# Reading a nanobody interface on YiaU

An aspartate stands out from one helix of YiaU, a LysR family transcriptional regulator from Gammaproteobacteria, and arginines of the starting nanobody gather around it. It belongs to an acidic stretch that lies beside a more hydrophobic surface of alanines, valines and leucines.

Target sequence: MTKLQLKYRELKIISVIAASENISHAATVLGIAQANVSKYLADFESKVGLKVFDRTTRQLMLTPFGTALLPYINDMLDRNEQLNNFIADYKHEKRGRVTIYAPTGIITYLSKHVIDKIKRYR

Starting nanobody: EVQLVESGGGLVQAGGSLRLFCAASGFPVGNFRMAWLRQAPGKRREWVADIRTTGRTRYADSVKDRFTISRDNAKNTVSLQMNSLKPEDTAIYFCARAYVFFDPNSPNVEGGVAYWGQGTQVTVSS

Predicted starting complex, target first:
Amino acid sequence: MTKLQLKYRELKIISVIAASENISHAATVLGIAQANVSKYLADFESKVGLKVFDRTTRQLMLTPFGTALLPYINDMLDRNEQLNNFIADYKHEKRGRVTIYAPTGIITYLSKHVIDKIKRYR
Amino acid sequence: EVQLVESGGGLVQAGGSLRLFCAASGFPVGNFRMAWLRQAPGKRREWVADIRTTGRTRYADSVKDRFTISRDNAKNTVSLQMNSLKPEDTAIYFCARAYVFFDPNSPNVEGGVAYWGQGTQVTVSS
Repeated sequence: MTKLQLKYRELKIISVIAASENISHAATVLGIAQANVSKYLADFESKVGLKVFDRTTRQLMLTPFGTALLPYINDMLDRNEQLNNFIADYKHEKRGRVTIYAPTGIITYLSKHVIDKIKRYR
Repeated sequence: EVQLVESGGGLVQAGGSLRLFCAASGFPVGNFRMAWLRQAPGKRREWVADIRTTGRTRYADSVKDRFTISRDNAKNTVSLQMNSLKPEDTAIYFCARAYVFFDPNSPNVEGGVAYWGQGTQVTVSS
């Protein structure tokens, strides 16, 4: 039994294809060649062993599996966005440290991250 | 076929409230990021609020604490409760189905939207 190794780029591509409902449009939105989008989709479907999209009509449609899968994919991508935002905020917070006061030469620093956490507990 | 139909717009006095509805067909609203955007006269479309598949919400600073986005998966609708309305809230309001990479701070916020509704007019008088 082989453990699935799903990559972020694969998940993003599936999500964009589903939202675009068109391989060509998804390729435009992703900024990559249409052949590469089709390859990523085919590779993903081969890896999981199930079709995500039904191509028996002119319009690209989600299969029942694809419909059930999509909320999981979008939840993972949303969590990844939250992680990236946290990292970015933390890096800016280190650059944005503030000297509060120096009444007798004492310098106190508060990071923007700590300030933001204090605001959230209001 | 994917359709988004907004309703609930109208004329209201400043300080008043309105509730907008977006009826979706052709897809379950719970499977995609859904957003409200608005376009004031002479301005670009701007993001107002979004709701993610997880149910997490975000709001533009200008509407935070006054507007509430919500989703009803059983009715397949998204709504926007707008309280304490200001003349600055006057705009055409659009329901949108967004891509996962939708970035409200992007110079091209419209590029993150896969489908638009036709819009509903909200007018707030002084």

All structures and binding effects described here are computed, not measured. Numbering runs sequentially along each chain and follows no antibody scheme.

The aspartate is the target's Asp78, flanked by Asp75 and Glu81. Of the nanobody's binding loops, CDR2 faces these acids, CDR3 covers the surface around target Val16 and Ala19, and CDR1 spans the two regions. Each step makes one or more swaps in the reference, the best design so far, and is judged against it.

## CDR2 and CDR1 along the helices

Step 1 changes threonine 54 to tyrosine in CDR2, and the variant is expected to bind about as well as the reference. Threonine rests against target Asp75, and the larger ring also reaches Pro71. The added contact brings no evident benefit, so threonine stays.

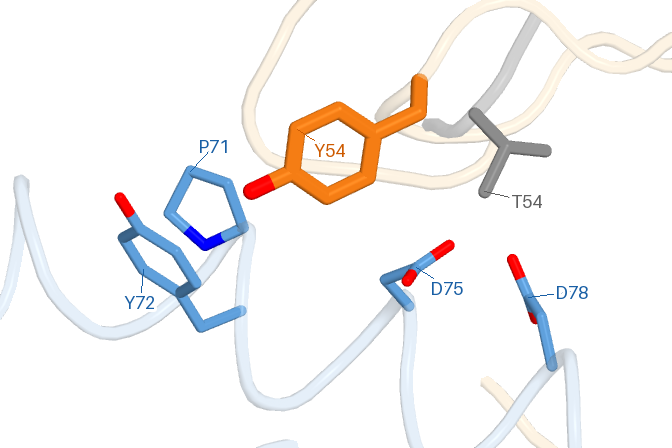
Threonine 54 to tyrosine near target Pro71, Tyr72, Asp75 and Asp78, with the old side chain gray, the new one orange and target residues blue. Here and below, any dashes link polar atoms that lie close in one sampled model; the text counts only contacts that most of the models share.

Step 2, arginine 52 to asparagine in CDR2, leaves predicted binding essentially unchanged. Arginine forms salt bridges with target Asp78 and Glu81. Asparagine gives these up but still touches Asp78 and hydrogen-bonds to it, which may compensate. Elsewhere, binder Phe101 loses contact with target Lys12. The reference keeps arginine.

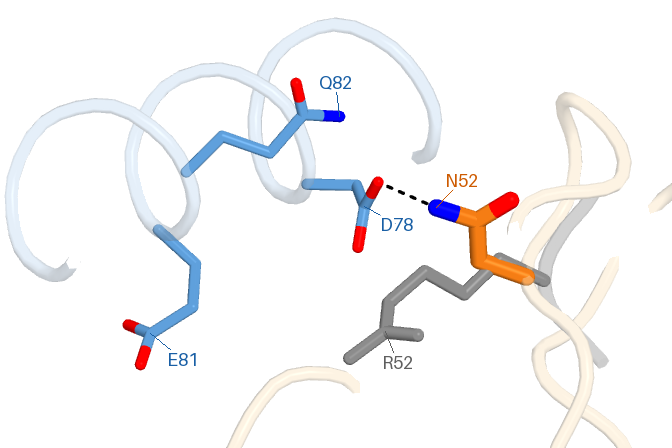
Arginine 52 to asparagine, beside target Asp78, Glu81 and Gln82.

In step 3, phenylalanine 32 to asparagine in CDR1 is expected to give a binder of similar strength. The ring lies against target Ala18, Ala19 and Leu70, while the asparagine cannot be placed reliably. The contacts do not explain why the ring's loss is tolerated, and the swap is not kept.

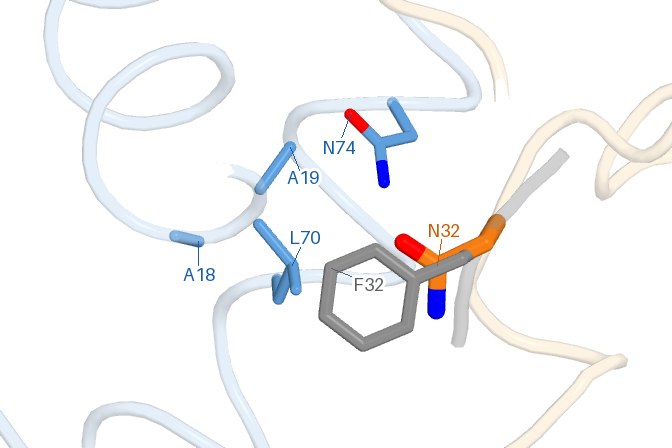
Phenylalanine 32 to asparagine, with target Ala18, Ala19, Leu70 and Asn74.

## CDR3 and the valine patch

Step 4 pairs phenylalanine 101 to aspartate with phenylalanine 102 to tyrosine, both in CDR3, and the result is expected to be a weaker binder. Phe101 sits against target Lys12, Val16 and Val29, whereas Phe102 only grazes Glu81. Neither replacement has a dependable modelled position. A carboxylate beside valines could be costly, but the pair's effects cannot be separated, and both are dropped.

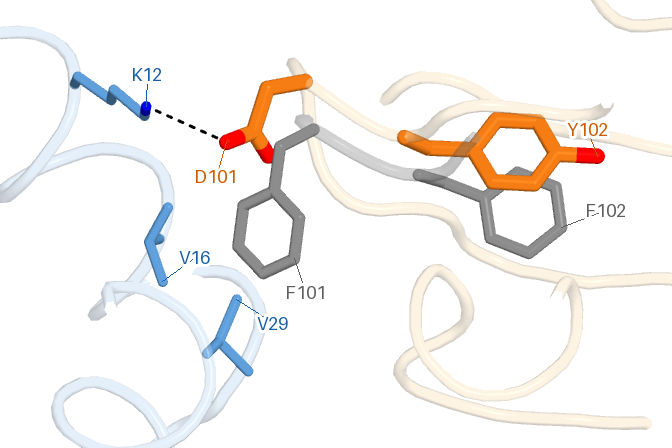
Phenylalanine 101 to aspartate and phenylalanine 102 to tyrosine, with target Lys12, Val16 and Val29.

Step 5 combines arginine 58 to phenylalanine in CDR2 with tyrosine 99 to lysine in CDR3, and weaker binding is predicted. Arg58 hardly reaches target Glu81, but Tyr99 nestles among Val16, Ala19, Ser20 and Val29 and hydrogen-bonds to Ser20. The new side chains' positions are uncertain. Losing the tyrosine seems the likelier cause, though this step does not isolate it. Neither swap is kept.

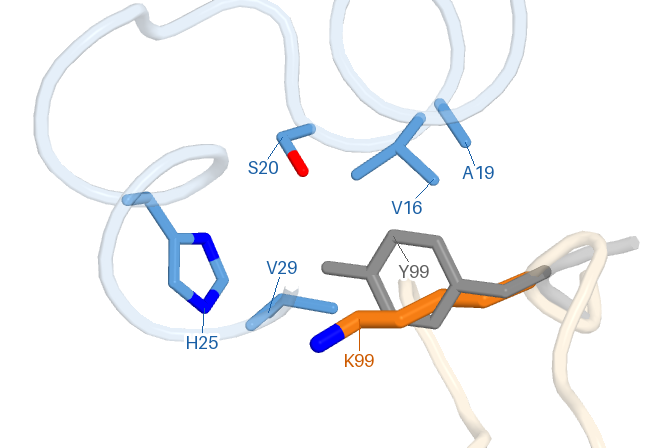
Tyrosine 99 to lysine, laid onto the earlier design's pose, with target Val16, Ala19, Ser20, His25 and Val29.

Made alone in step 6, phenylalanine 101 to arginine is expected to yield a weaker binder. The arginine has no trustworthy placement, but it would bring a positive charge to where the ring meets target Lys12, Val16 and Val29. That patch probably prefers a nonpolar partner, and phenylalanine remains.

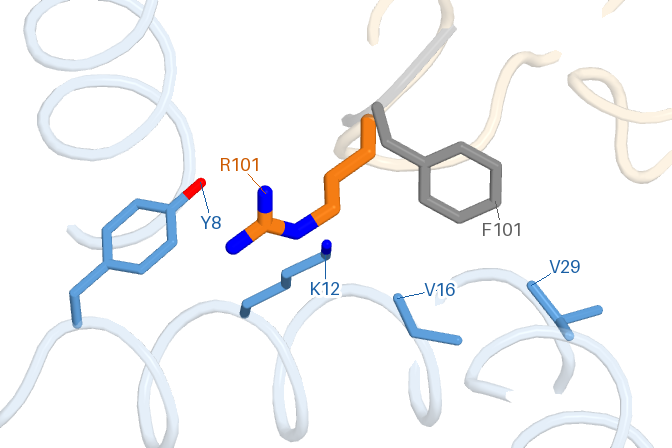
Phenylalanine 101 to arginine, overlaid on the earlier design's pose, with target Tyr8, Lys12, Val16 and Val29.

Step 7 makes two swaps, arginine 33 to glutamate in CDR1 and phenylalanine 101 to tyrosine, and the prediction is a weaker binder. Arg33 pairs with target Asp78 and Glu81, which might repel a glutamate. Tyrosine adds a hydroxyl that could be awkward to bury near the target's valines. With the variant's geometry unresolved, either swap or both may be responsible, and the reference stands.

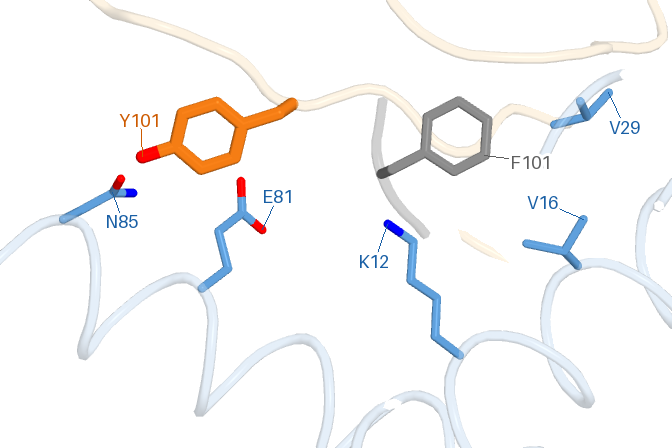
Phenylalanine 101 to tyrosine, laid onto the earlier design's pose, with target Lys12, Val16, Val29, Glu81 and Asn85.

With tyrosine 99 to arginine, step 8 is expected to produce a weaker binder. Where the arginine settles is unclear, but the ring that covers target Val16, Ala19 and Val29 is gone. Together with step 5, this suggests that a flexible, charged chain substitutes poorly for an aromatic face. Tyrosine is retained.

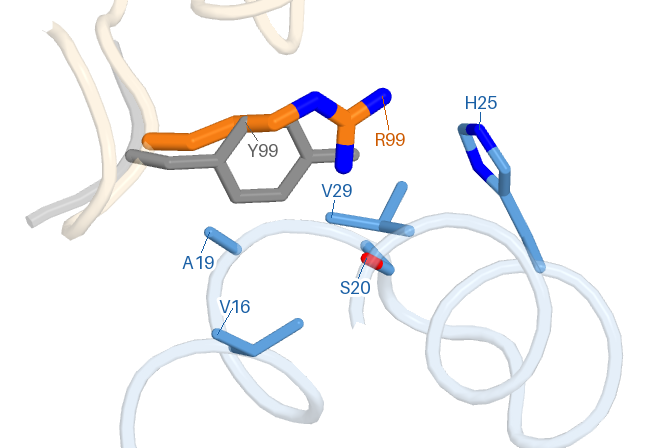
Tyrosine 99 to arginine, overlaid on the earlier design's pose, with target Val16, Ala19, Ser20, His25 and Val29.

## The middle of the site, around target Leu77 and Asp78

Step 9 changes arginine 33 to tyrosine, and this design is expected to be a much stronger binder. The salt bridges to target Asp78 and Glu81 give way to packing against Asn74 and hydrogen bonding to the backbone of Asn74 and Asp78. Binder Thr54 also gains a backbone hydrogen bond to target Asp75, and binder Arg56 a salt bridge to target Glu81.

Exposed salt bridges often contribute little, because both charges must shed water to pair. A well-seated ring with a hydroxyl may be worth more here. The Tyr33 design becomes the reference.

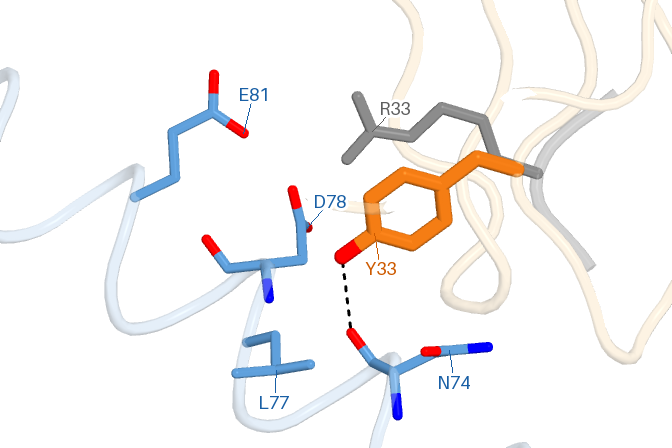
Arginine 33 to tyrosine, with target Asn74, Leu77, Asp78 and Glu81.

Valine 100 to proline, the CDR3 swap of step 10, is predicted to weaken binding. Valine touches target Ser15 and Leu77. Proline keeps both and adds Val16, but binder Thr54 loses its backbone hydrogen bond to target Asp75. Proline restricts the backbone and may shift how the nanobody sits, so extra contact need not help. Valine stays.

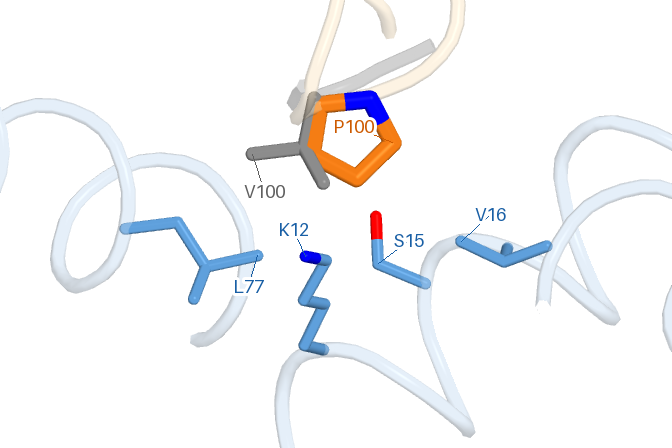
Valine 100 to proline, among target Lys12, Ser15, Val16 and Leu77.

Step 11 joins arginine 52 to aspartate with threonine 57 to methionine in CDR2, and a much weaker binder is expected. Arg52 bridges to target Asp78 and Glu81, Thr57 makes no lasting contact, and neither replacement can be located with confidence. Since neutral asparagine is tolerated at 52 in step 2, repulsion between acids is more plausible than lost salt bridges alone, although methionine may contribute. Both swaps are discarded.

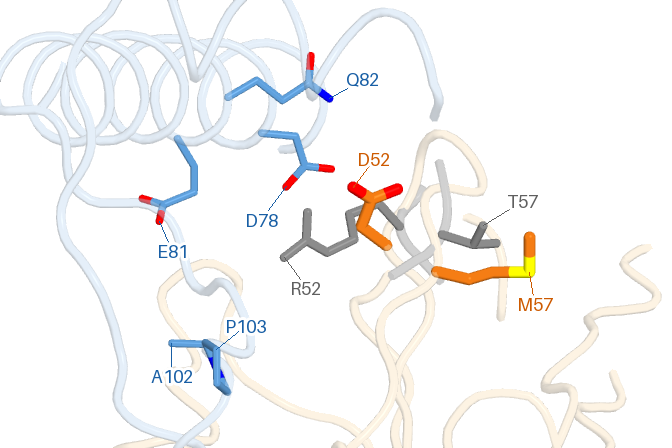
Arginine 52 to aspartate and threonine 57 to methionine, with target residues including Asp78, Glu81 and Gln82.

## Around the rim

In step 12, asparagine 31 to isoleucine in CDR1 is expected to make a far stronger binder. Both residues touch target Pro71 and make a backbone hydrogen bond to Asn74, but isoleucine also lies against Leu70. Matching a nonpolar side chain to this nonpolar surface apparently outweighs the loss of a hydrogen bond between binder Thr54 and target Asp78. Ile31 joins Tyr33 in the reference.

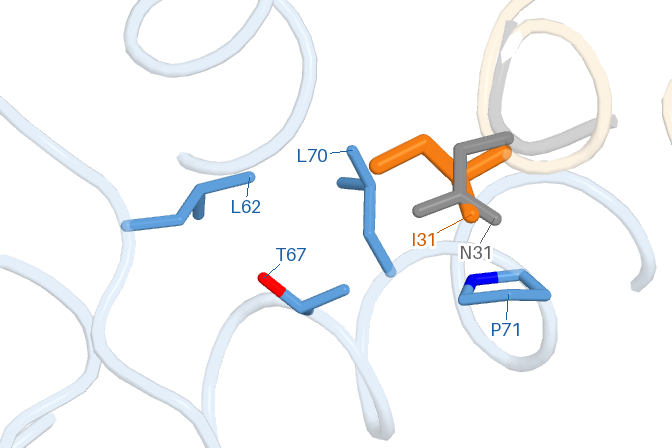
Asparagine 31 to isoleucine, with target Leu62, Thr67, Leu70 and Pro71.

Step 13 turns arginine 56 to asparagine in CDR2, giving what is expected to be a weaker binder. Arginine forms a salt bridge with target Asp78 and leans on Gln82, while asparagine offers only a hydrogen bond to Asp78. Length and charge seem to matter more here than at binder position 52, and Arg56 is kept.

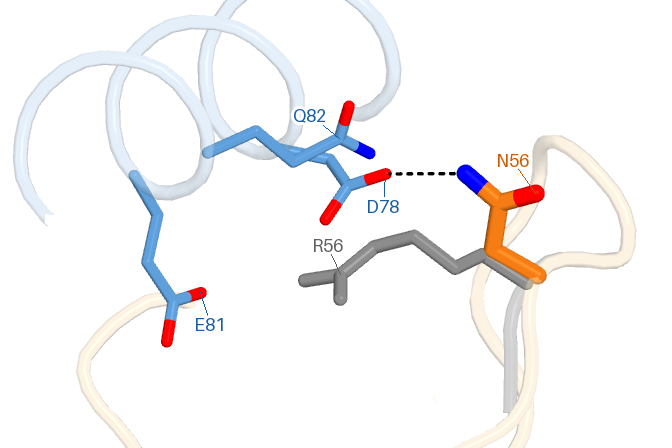
Arginine 56 to asparagine, beside target Asp78, Glu81 and Gln82.

Step 14 brings alanine 98 to leucine and tyrosine 115 to lysine into CDR3, and the variant is expected to be a stronger binder. Ala98 has no consistent contact, and leucine just brushes target Ala19. Tyr115, hydrogen-bonded to target Glu21 in the starting design, now only skims Ala19, Ser20 and Glu21, whereas lysine forms a salt bridge with Glu21. That charge pair is a plausible explanation, but neither swap is tested alone. Both are carried forward.

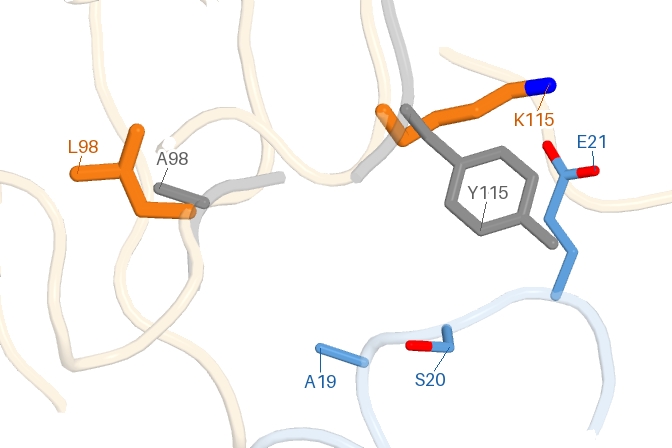
Tyrosine 115 to lysine and alanine 98 to leucine, with target Ala19, Ser20 and Glu21.

After threonine 54 to arginine in step 15, the binder is expected to be neither stronger nor weaker. Arginine stays against target Asp75 and trades a backbone hydrogen bond for a salt bridge, while binder Thr53 loses its own hydrogen bond to that aspartate. The gain and losses may cancel, and the reference is unchanged.

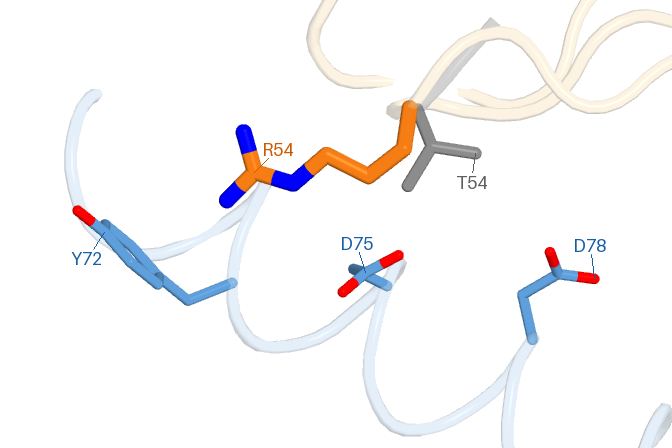
Threonine 54 to arginine, near target Tyr72, Asp75 and Asp78.

Step 16, tyrosine 99 to phenylalanine, is predicted to bind on a par with the reference. Tyrosine here hydrogen-bonds to target Ser20 and His25. Phenylalanine cannot, but it touches both and still covers Val16, Ala19 and Val29. The ring therefore appears to matter more than its hydroxyl, in keeping with steps 5 and 8. Tyrosine stays.

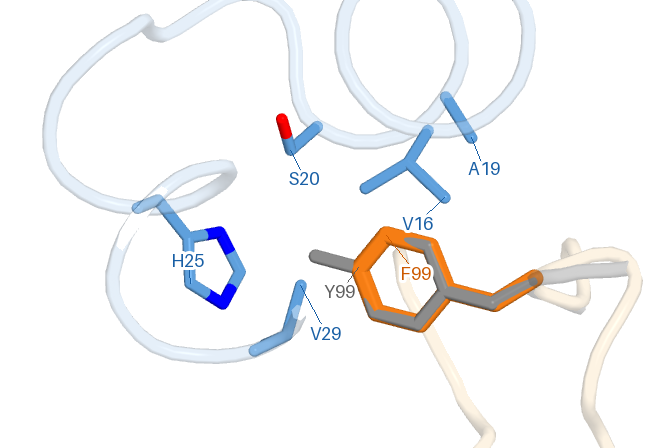
Tyrosine 99 to phenylalanine, with target Val16, Ala19, Ser20, His25 and Val29.

## The whole interface

The best design overall carries asparagine 31 to isoleucine, arginine 33 to tyrosine, alanine 98 to leucine and tyrosine 115 to lysine. It is expected to be a much stronger binder than the start, and its interface is modelled with confidence.

Final nanobody: EVQLVESGGGLVQAGGSLRLFCAASGFPVGIFYMAWLRQAPGKRREWVADIRTTGRTRYADSVKDRFTISRDNAKNTVSLQMNSLKPEDTAIYFCARLYVFFDPNSPNVEGGVAKWGQGTQVTVSS

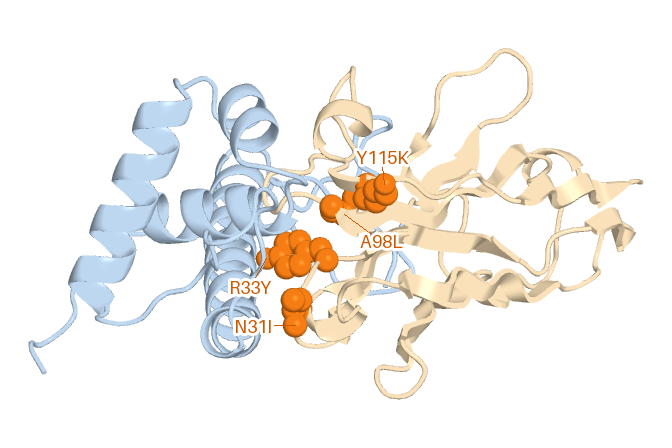
The final complex, with the target pale blue, the binder pale orange and side chains that differ from the start as orange spheres.

In CDR1, the predictions favor a nonpolar side chain at 31, against target Thr67, Leu70 and Pro71, and tyrosine at 33, where it can pack on Asn74 and reach the target's backbone. In CDR3, they favor aromatic rings at 99 and 101 over target Val16 and Val29, with valine between them. Tyrosine and phenylalanine serve about equally at 99. Lysine at 115, facing target Glu21, is favored in combination with leucine at 98.

Opposite the target's acidic stretch, the predictions favor arginine at binder position 56 and accept either arginine or asparagine at 52. Positions 32 and 54 tolerate the swaps tried without gaining from them.

The predictions argue against arginine at binder positions 99 and 101, proline at 100 and asparagine at 56. Less directly, since the evidence comes from paired swaps, they also disfavor lysine at 99 and acidic side chains at 33, 52 and 101.